The target is a DUF2089 domain-containing protein from the Bacteroidota/Chlorobiota group.

Target sequence: MSEMEKRDSVLPVKCPSCNSGLVIKSLFCKNCETTVTGLYELPKILLLEKDELDFIHSFVKNSGSLKEMAKEMKLSYPTVRNYLNDLIEKLNQMENEHK

Starting nanobody binder, numbered sequentially along the chain: QVQLVESGGGLVQAGGSLRLSCAASRRTDDEYVMAWFRQAPGKEREFVAKIYWAIPFPTYGDSVKGRFTISRDKGKNTVYLQMDSLKPEDTAVYYCAARSADPRLNSPENVEYWGQGTQVTVSS

Structure prediction before any mutation:
């Protein structure tokens, strides 16, 4: 089982065969066609779902203001705070799963 | 006041799949979190999965992570639980649950509304 992933649409982070975390072996420069080969870990934050990443992006753009996030999302402050806490917990769990 | 009605339970062989549905009687407020809990015979109700109604931001219990997927359809006022790679230990009555997101919906005592439950039986 494997599905052909669309070009330039979604970065794969898990192996489609065994569901293990992927690493980066090769990077390609489109300008000069240099290939950089190594064994590079994906940053943990890339393992989050798109909606989770969008939340973080907005949270940083709002200078960490949960009040501003609540206004943008049209949700109460406690709801947005719980959302952030659940996300923090998920990030902590991802950190521990690699130890 | 919200009433929750589960459906989709049944008997399935180990390794199989089932999809549970939970229909809400009224449009759920965007402030709500929807969840699934389960209760095996002789055990306490256990958190399975939750999803924020406004944003499809799922959280899973450790025993089901990677095998179960929670989703929702706001237009149908319905939350779903796709259960794959089922094991005999997944046998339980599955309950739909809802609460406003304050406090967090991680344990049965924080549930505001319960469904009646649907039986899932996984045979070995």
């Amino acid at each position: 089982m494997s599905e052909m992933e669309k070009r330039d649409s979604v970065l794969p982070v898990k192996c489609p065969s065994c569901n293990s975390g992927l690493v980066i072996k090769s990077l390609f420069c489109k300008n000069c066609e240099t290939t950089v080969t190594g064994l590079y870990e994906l940053p943990k934050i890339l393992l989050l779902e798109k909606d989770e990443l969008d939340f973080i992006h907005s949270f940083v753009k709002n200078s960490g203001s949960l009040k501003e996030m609540a206004k943008e999302m049209k949700l109460s402050y406690p709801t947005v705070r719980n959302y952030l806490n659940d996300l923090i917990e998920k990030l902590n769990q991802m950190e521990n799963e690699h130890k | 006041q919200v009433q929750l009605v589960e459906s989709g339970g049944g008997l399935v062989q180990a390794g199989g799949s089932l999809r549970l549905s939970c229909a809400a009687s009224r449009r759920t407020d965007d402030e709500y979190v929807m969840a699934w809990f389960r209760q095996a015979p002789g055990k306490e109700r256990e958190f399975v999965a939750k999803i924020y109604w406004a944003i499809p931001f799922p959280t899973y219990g450790d025993s089901v992570k990677g095998r179960f997927t929670i989703s929702r359809d706001k237009g149908k006022n319905t939350v779903y639980l796709q259960m794959d790679s089922l094991k005999p230990e997944d046998t339980a009555v599955y309950y739909c649950a809802a609460r406003s997101a304050d406090p967090r919906l991680n344990s049965p005592e924080n549930v505001e509304y319960w469904g009646q439950g649907t039986q899932v039986t996984v045979s070995s």

Every structure here is predicted, and every verdict on binding is computed from those structures rather than measured.

## Step 1: Glu31

Does glycine in place of the binder's Glu31 make a better binder? No, it is predicted to make a worse one. In CDR1, the glutamate hydrogen-bonds to the target's Ser76 and Thr79. Glycine has no side chain to do this, and the variant cannot be placed confidently on the target.

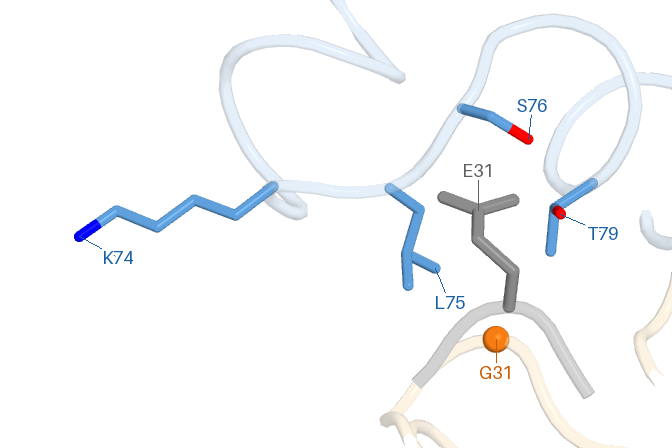
Glycine in place of Glu31 near the target's Ser76 and Thr79, with the old side chain gray, the new residue orange and target residues blue. Throughout, dashed lines are the polar contacts of just the one model drawn; some don't hold up in repeat predictions, and the text doesn't count them.

## Step 2: Ile55

Is tryptophan in place of the binder's Ile55 expected to increase affinity? No, a decrease is expected. This CDR2 isoleucine rests against the target's Met73 and Tyr83. Tryptophan leaves the binding position uncertain, perhaps because its double ring is too bulky.

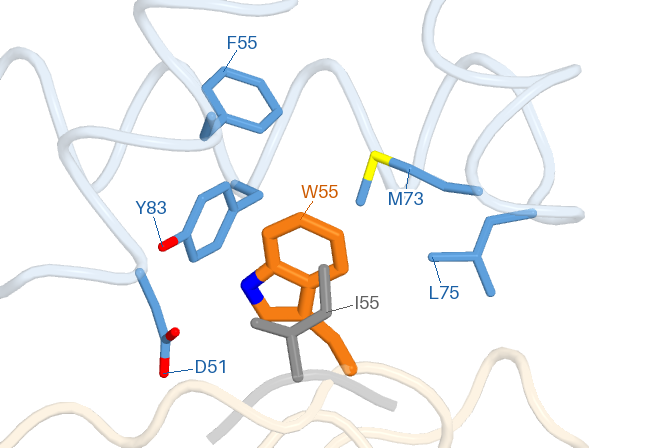
Tryptophan in place of Ile55, near the target's Met73 and Tyr83.

## Step 3: Tyr52

Does predicted binding get worse or better with methionine in place of the binder's Tyr52? Worse, most likely. The CDR2 tyrosine lies against the target's Asn82, Tyr83 and Asp86, hydrogen-bonding to Asp86 and the Asn82 backbone. Methionine has neither ring nor hydrogen-bond donor, and no reliable complex emerges.

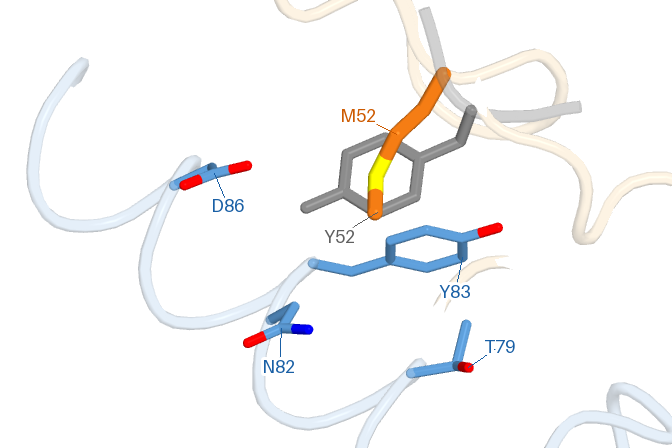
Methionine in place of Tyr52, near the target's Asn82, Tyr83 and Asp86.

## Step 4: Pro103

Would lysine in place of the binder's Pro103 give a stronger or weaker candidate? Stronger, the prediction suggests. Both residues only graze the target's Asn82 from CDR3, and the binder's Tyr52 loses its bond to that residue's backbone, so the contacts don't explain the gain. This variant becomes the parent sequence, the basis for further substitutions.

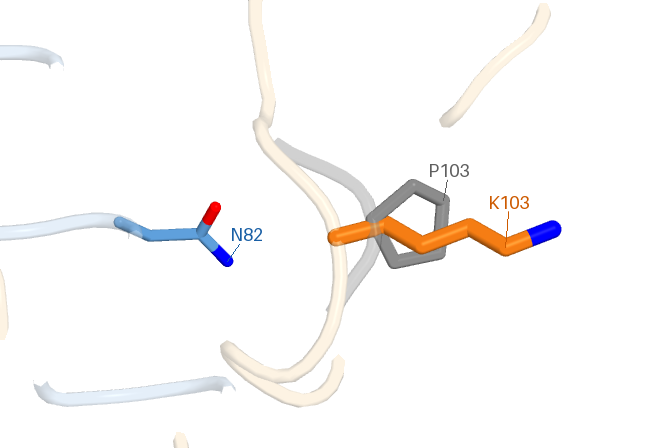
Lysine in place of Pro103, beside the target's Asn82.

## Step 5: Lys50 and Tyr52

Do aspartate in place of the binder's Lys50 and glutamine in place of Tyr52 sacrifice binding strength? Yes, a great deal is predicted to go. Both original CDR2 residues hold the target's Asp86, by a salt bridge and a hydrogen bond respectively. The variant has no dependable placement. Aspartate plausibly repels Asp86, but either substitution could be responsible.

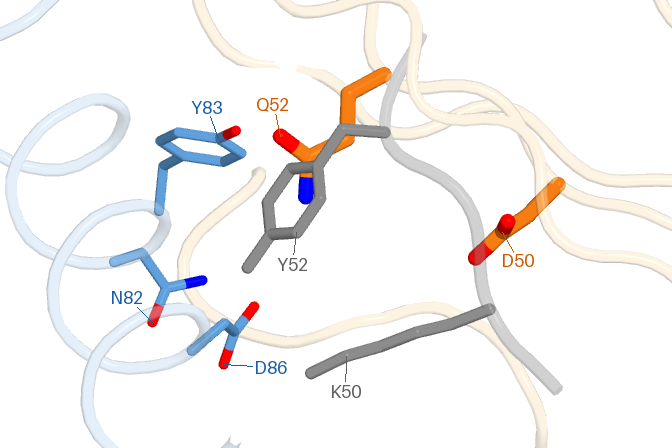
Aspartate at 50 and glutamine at 52, near the target's Asn82, Tyr83 and Asp86.

## Step 6: Lys50 and Ile55

Do alanine in place of the binder's Lys50 and phenylalanine in place of Ile55 make a better binder? No, a far worse one in the model, with no clear binding position. Alanine cannot form the salt bridge to the target's Asp86, while phenylalanine may crowd the target's Asp51, Met73 and Tyr83. Their effects can't be separated.

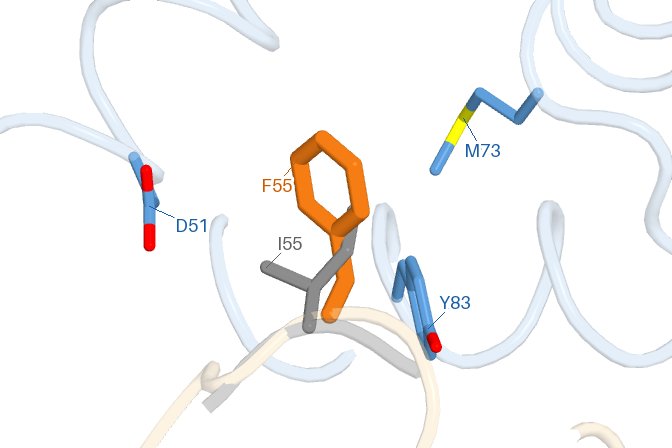
Phenylalanine in place of Ile55, near the target's Asp51, Met73 and Tyr83.

## Step 7: Tyr52

Is histidine in place of the binder's Tyr52 expected to increase affinity? Yes, an increase is expected. Histidine keeps the hydrogen bond to the target's Asp86 and contact with Tyr83, and now leans on Asn82 rather than Asp86. The binder's Lys103 gains a backbone bond to Asn82, and framework Lys65 reaches the target's Glu97. A smaller polar ring may sit more comfortably here. Histidine joins the parent sequence.

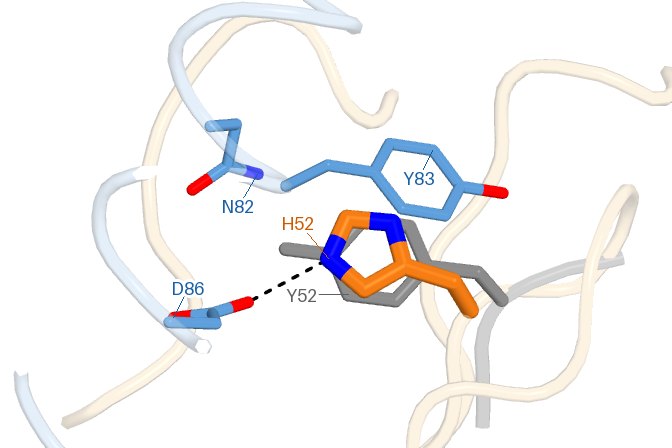
Histidine in place of Tyr52, near the target's Asn82, Tyr83 and Asp86.

## Step 8: Lys103

Does predicted binding get worse or better with leucine in place of the binder's Lys103? Most likely worse. The backbone bond to the target's Asn82 survives, though the binder's Lys65 slips away from the target's Glu97. Perhaps this lightly buried spot prefers a polar side chain.

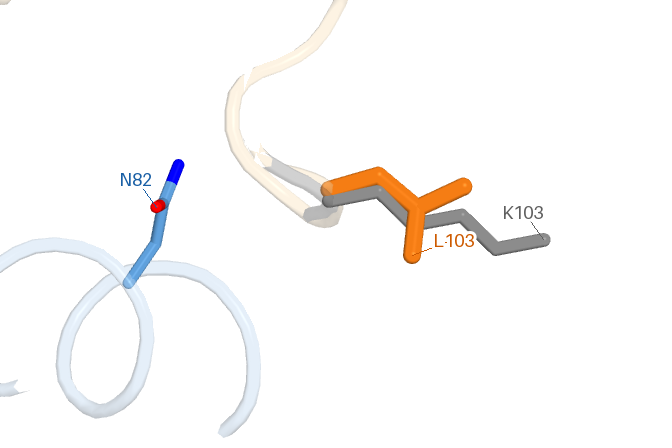
Leucine in place of Lys103, beside the target's Asn82.

## Step 9: Glu31 and Ile55

Would tryptophan in place of the binder's Glu31, with valine in place of Ile55, give a stronger or weaker candidate? Much weaker, by prediction, and the complex becomes uncertain. Tryptophan cannot reproduce glutamate's hydrogen bonds to the target's Ser76 and Thr79, while valine shortens the side chain meeting the target's Asp51 and Tyr83. The first looks more disruptive, but this step doesn't isolate it.

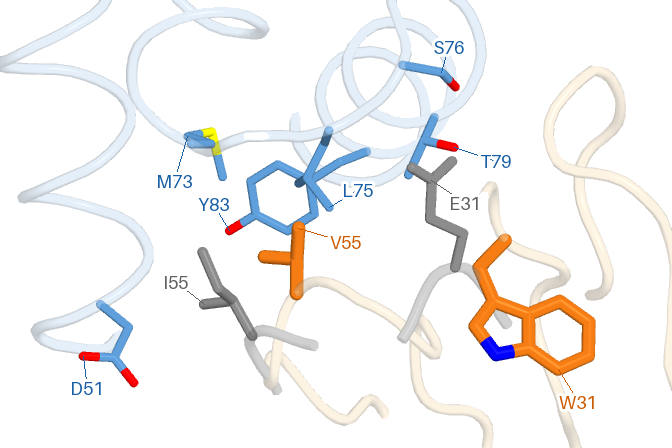
Tryptophan at 31 and valine at 55, near the target's Ser76, Thr79 and Tyr83.

## Step 10: Asp102

Does serine in place of the binder's Asp102 sacrifice binding strength? No, predicted strength is preserved. Either residue only brushes the target's Pro78 and Thr79, so this CDR3 charge seems dispensable. The parent sequence keeps aspartate.

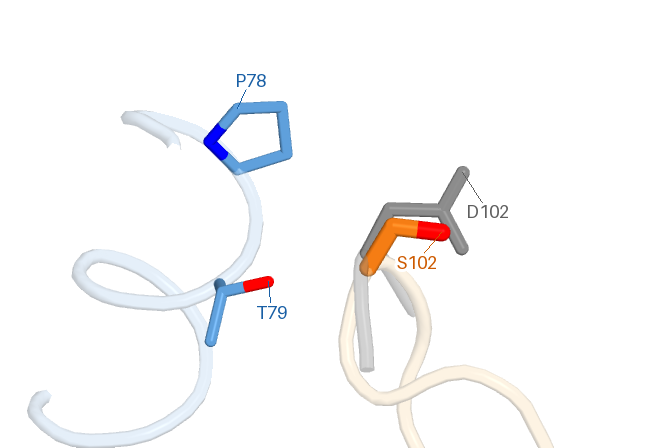
Serine in place of Asp102, near the target's Pro78 and Thr79.

## Step 11: Pro58 and Ala101

Do alanine in place of the binder's Pro58 and glycine in place of Ala101 make a better binder? Yes, they are predicted to. In CDR2, position 58 gives up faint contact with the target's Glu52 and Lys90. In CDR3, glycine keeps the backbone bond to the target's Asn82 but no longer presses on Thr79. Contacts are lost elsewhere too, so they don't explain the gain. Both substitutions enter the parent sequence, with neither credited alone.

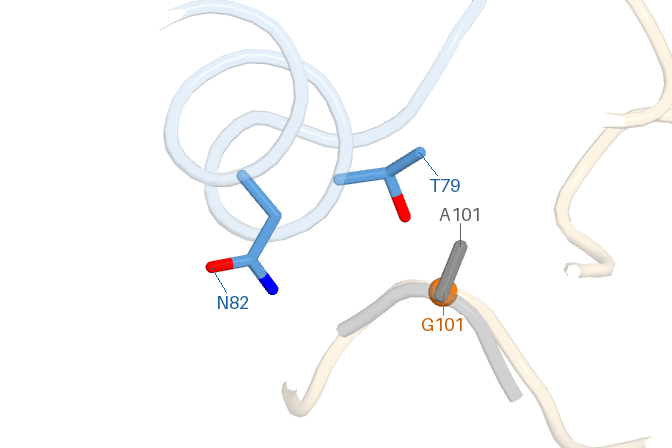
Glycine in place of Ala101, near the target's Thr79 and Asn82.

## Step 12: Pro56

Is methionine in place of the binder's Pro56 expected to increase affinity? No, a large decrease is expected. Proline only skims the target's Asp51, whereas methionine's backbone hydrogen-bonds to it. But the binder's neighboring Ile55 loses contact with Asp51 and its backbone bond to the target's Tyr83. Proline's rigidity may hold CDR2 in shape.

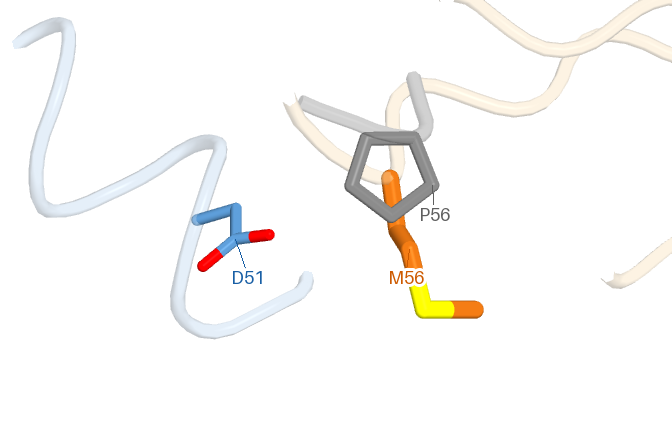
Methionine in place of Pro56, beside the target's Asp51.

## Step 13: Asp30 and His52

Does predicted binding get worse or better with serine in place of the binder's Asp30 and leucine in place of His52? Far worse, most likely, with no trustworthy placement. Asp30, in CDR1, hardly meets the target's Leu75, while His52 hydrogen-bonds to the target's Asp86. Leucine, like methionine, cannot make that bond, so it is the likelier cause, though untested alone.

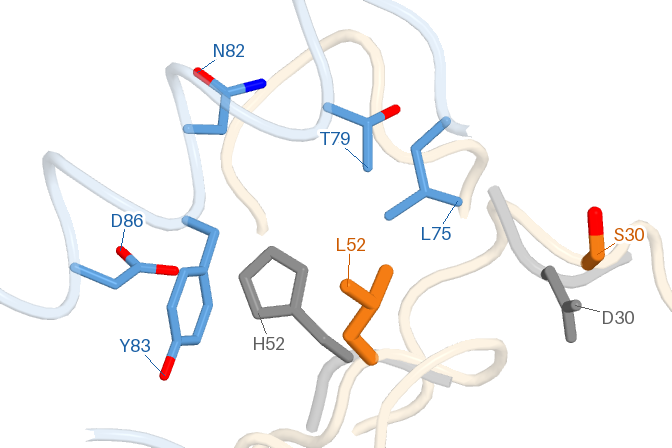
Serine at 30 and leucine at 52, near the target's Leu75, Tyr83 and Asp86.

## Step 14: Gly101

Would tyrosine in place of the binder's Gly101 give a stronger or weaker candidate? Far weaker, the model suggests. The backbone bond to the target's Asn82 disappears, leaving only glancing contact with it and Thr79, and the binder's Glu31 stops packing against Thr79. The large ring probably keeps CDR3 from approaching closely.

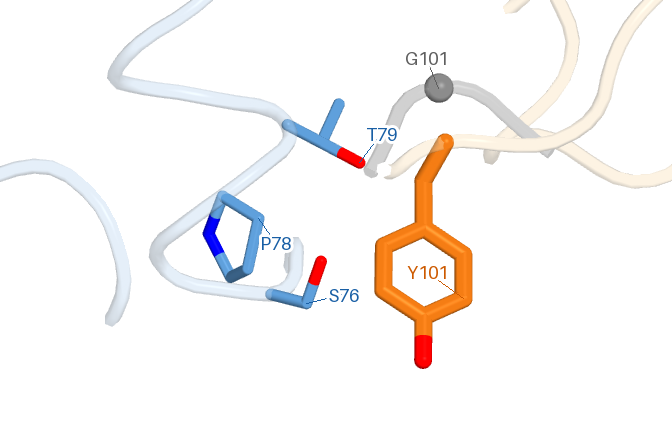
Tyrosine in place of Gly101, near the target's Ser76, Pro78 and Thr79.

## Step 15: Ala54

Does threonine in place of the binder's Ala54 sacrifice binding strength? Yes, a loss is predicted. Both residues touch the target's Leu75 from CDR2, and the binder's Ile55 even gains contact with the target's Met73. The contacts give no clear reason, though a branched, polar side chain may suit leucine less than a methyl group does.

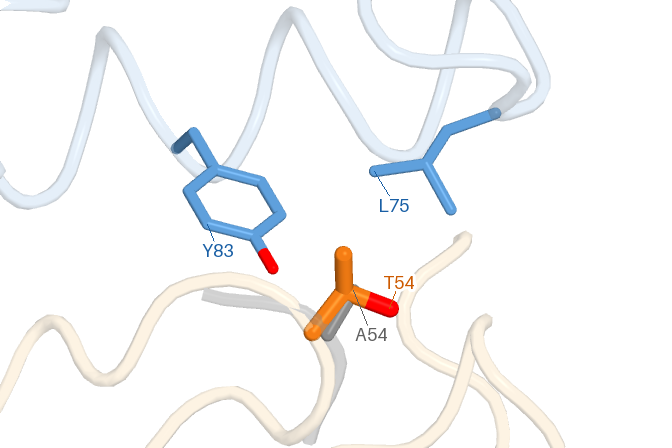
Threonine in place of Ala54, near the target's Leu75 and Tyr83.

## Step 16: His52

Does tyrosine in place of the binder's His52 make a better binder? No, the reversal is predicted to be worse. Tyrosine still bonds to the target's Asp86 and adds bonds to the Asn82 and Tyr83 backbones. However, the binder's Ile55 loses its backbone bond to Tyr83, and its Phe57 shifts from the target's Asp51 and Phe55 toward Asp86 and Lys90. The longer side chain seems to displace CDR2.

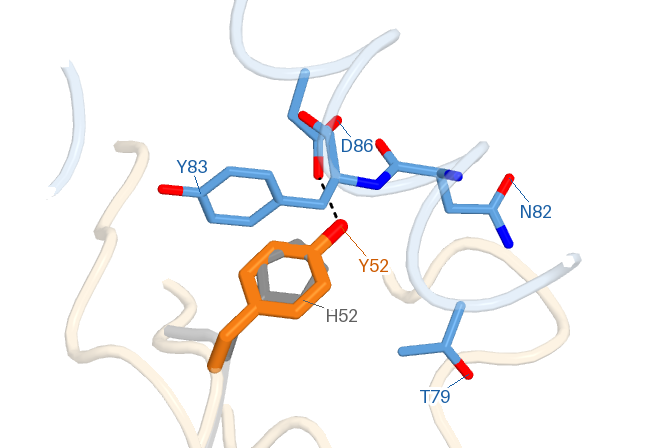
Tyrosine in place of His52, near the target's Asn82, Tyr83 and Asp86.

## Step 17: Lys103

Is glutamine in place of the binder's Lys103 expected to increase affinity? No, no change is expected. Both have only marginal contact with the target's Asn82. Given the leucine result, polarity seems to matter more than charge. Lysine stays.

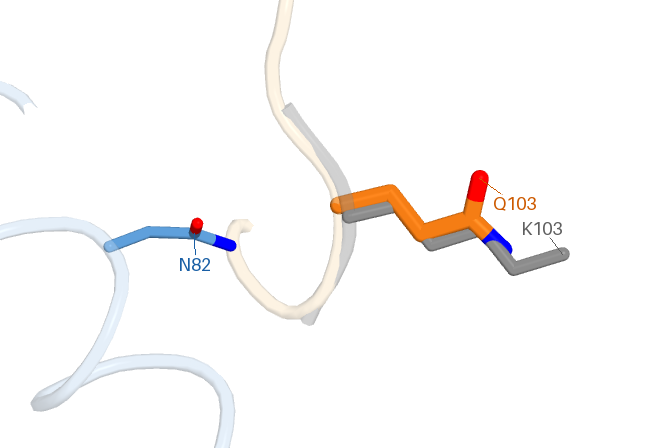
Glutamine in place of Lys103, beside the target's Asn82.

## Step 18: Asp29

Does predicted binding get worse or better with serine in place of the binder's Asp29? Most likely neither. This CDR1 position makes no lasting contact with the target either way, and aspartate stays.

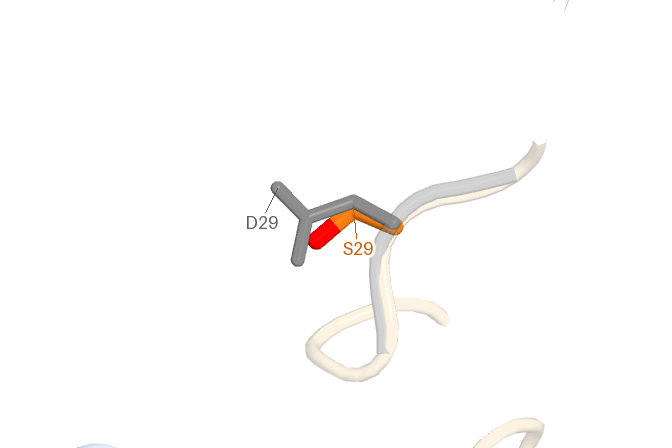
Serine in place of Asp29, with no target residue close enough to draw.

## Step 19: Ile55 and Thr59

Would threonine in place of the binder's Ile55, with asparagine in place of Thr59, give a stronger or weaker candidate? Neither; it is predicted to be equivalent. Threonine, branched like isoleucine, keeps the contacts with the target's Asp51 and Tyr83. Asparagine turns CDR2's faint contact with the target's Asp86 into a hydrogen bond to its backbone, and the binder's Tyr60 and Asp62 gain bonds to the target's Gln93. The extra contacts bring no net benefit, and the parent sequence stands.

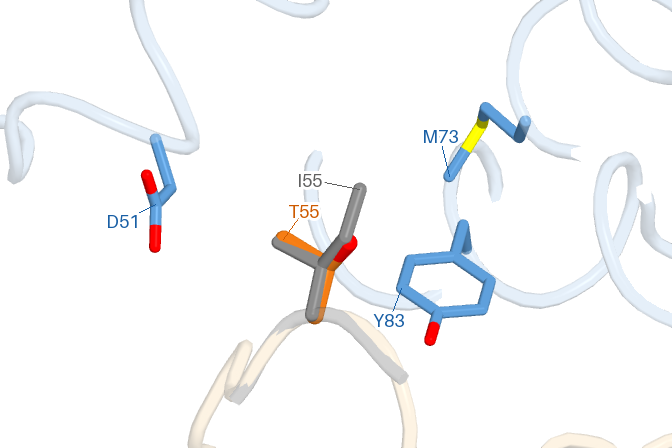
Threonine in place of Ile55, near the target's Asp51, Met73 and Tyr83.

## What this target wants

The best design carries His52, Ala58, Gly101 and Lys103. It is predicted to bind far better than the starting nanobody, with moderate confidence in its interface.

Final sequence: QVQLVESGGGLVQAGGSLRLSCAASRRTDDEYVMAWFRQAPGKEREFVAKIHWAIPFATYGDSVKGRFTISRDKGKNTVYLQMDSLKPEDTAVYYCAARSGDKRLNSPENVEYWGQGTQVTVSS

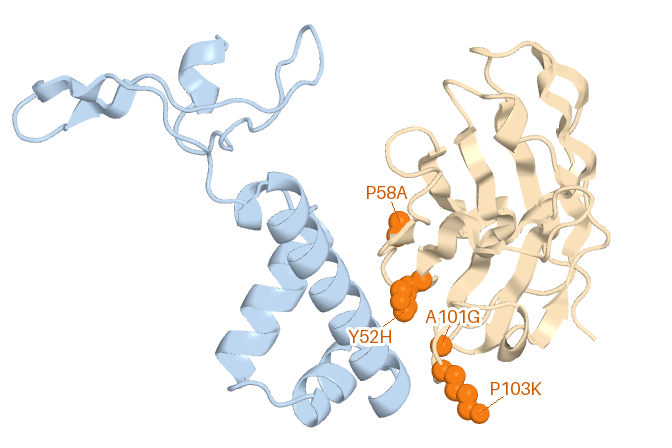
The final complex, with the target pale blue, the binder pale orange and changed side chains as orange spheres.

The predictions favor positive and polar groups around the target's acidic helix face. The binder's Lys50 and Arg104 form salt bridges to the target's Asp86, and Arg104 also reaches Glu89, while framework Lys65 pairs with the target's Glu97. Binder position 52 does best with a compact ring that can hydrogen-bond to Asp86, histidine ahead of tyrosine. Glu31 supplies the polar partner for the target's Ser76 and Thr79.

Elsewhere, they favor a close fit: alanine at binder position 54 against the target's Leu75, a modest branched side chain at 55 against Tyr83, and proline at 56. The binder's Phe57, never varied, covers the target's Phe55, Tyr83 and Leu87. A tiny residue at binder position 101 lets the backbone reach the target's Asn82, and 103 prefers a polar side chain, while 29 and 102 tolerate serine.

The predictions argue against large rings at binder positions 55 and 101, purely hydrophobic side chains at 52 and 103, and giving up Glu31 or Pro56. Lys50 looks worth keeping too, though it is never changed alone.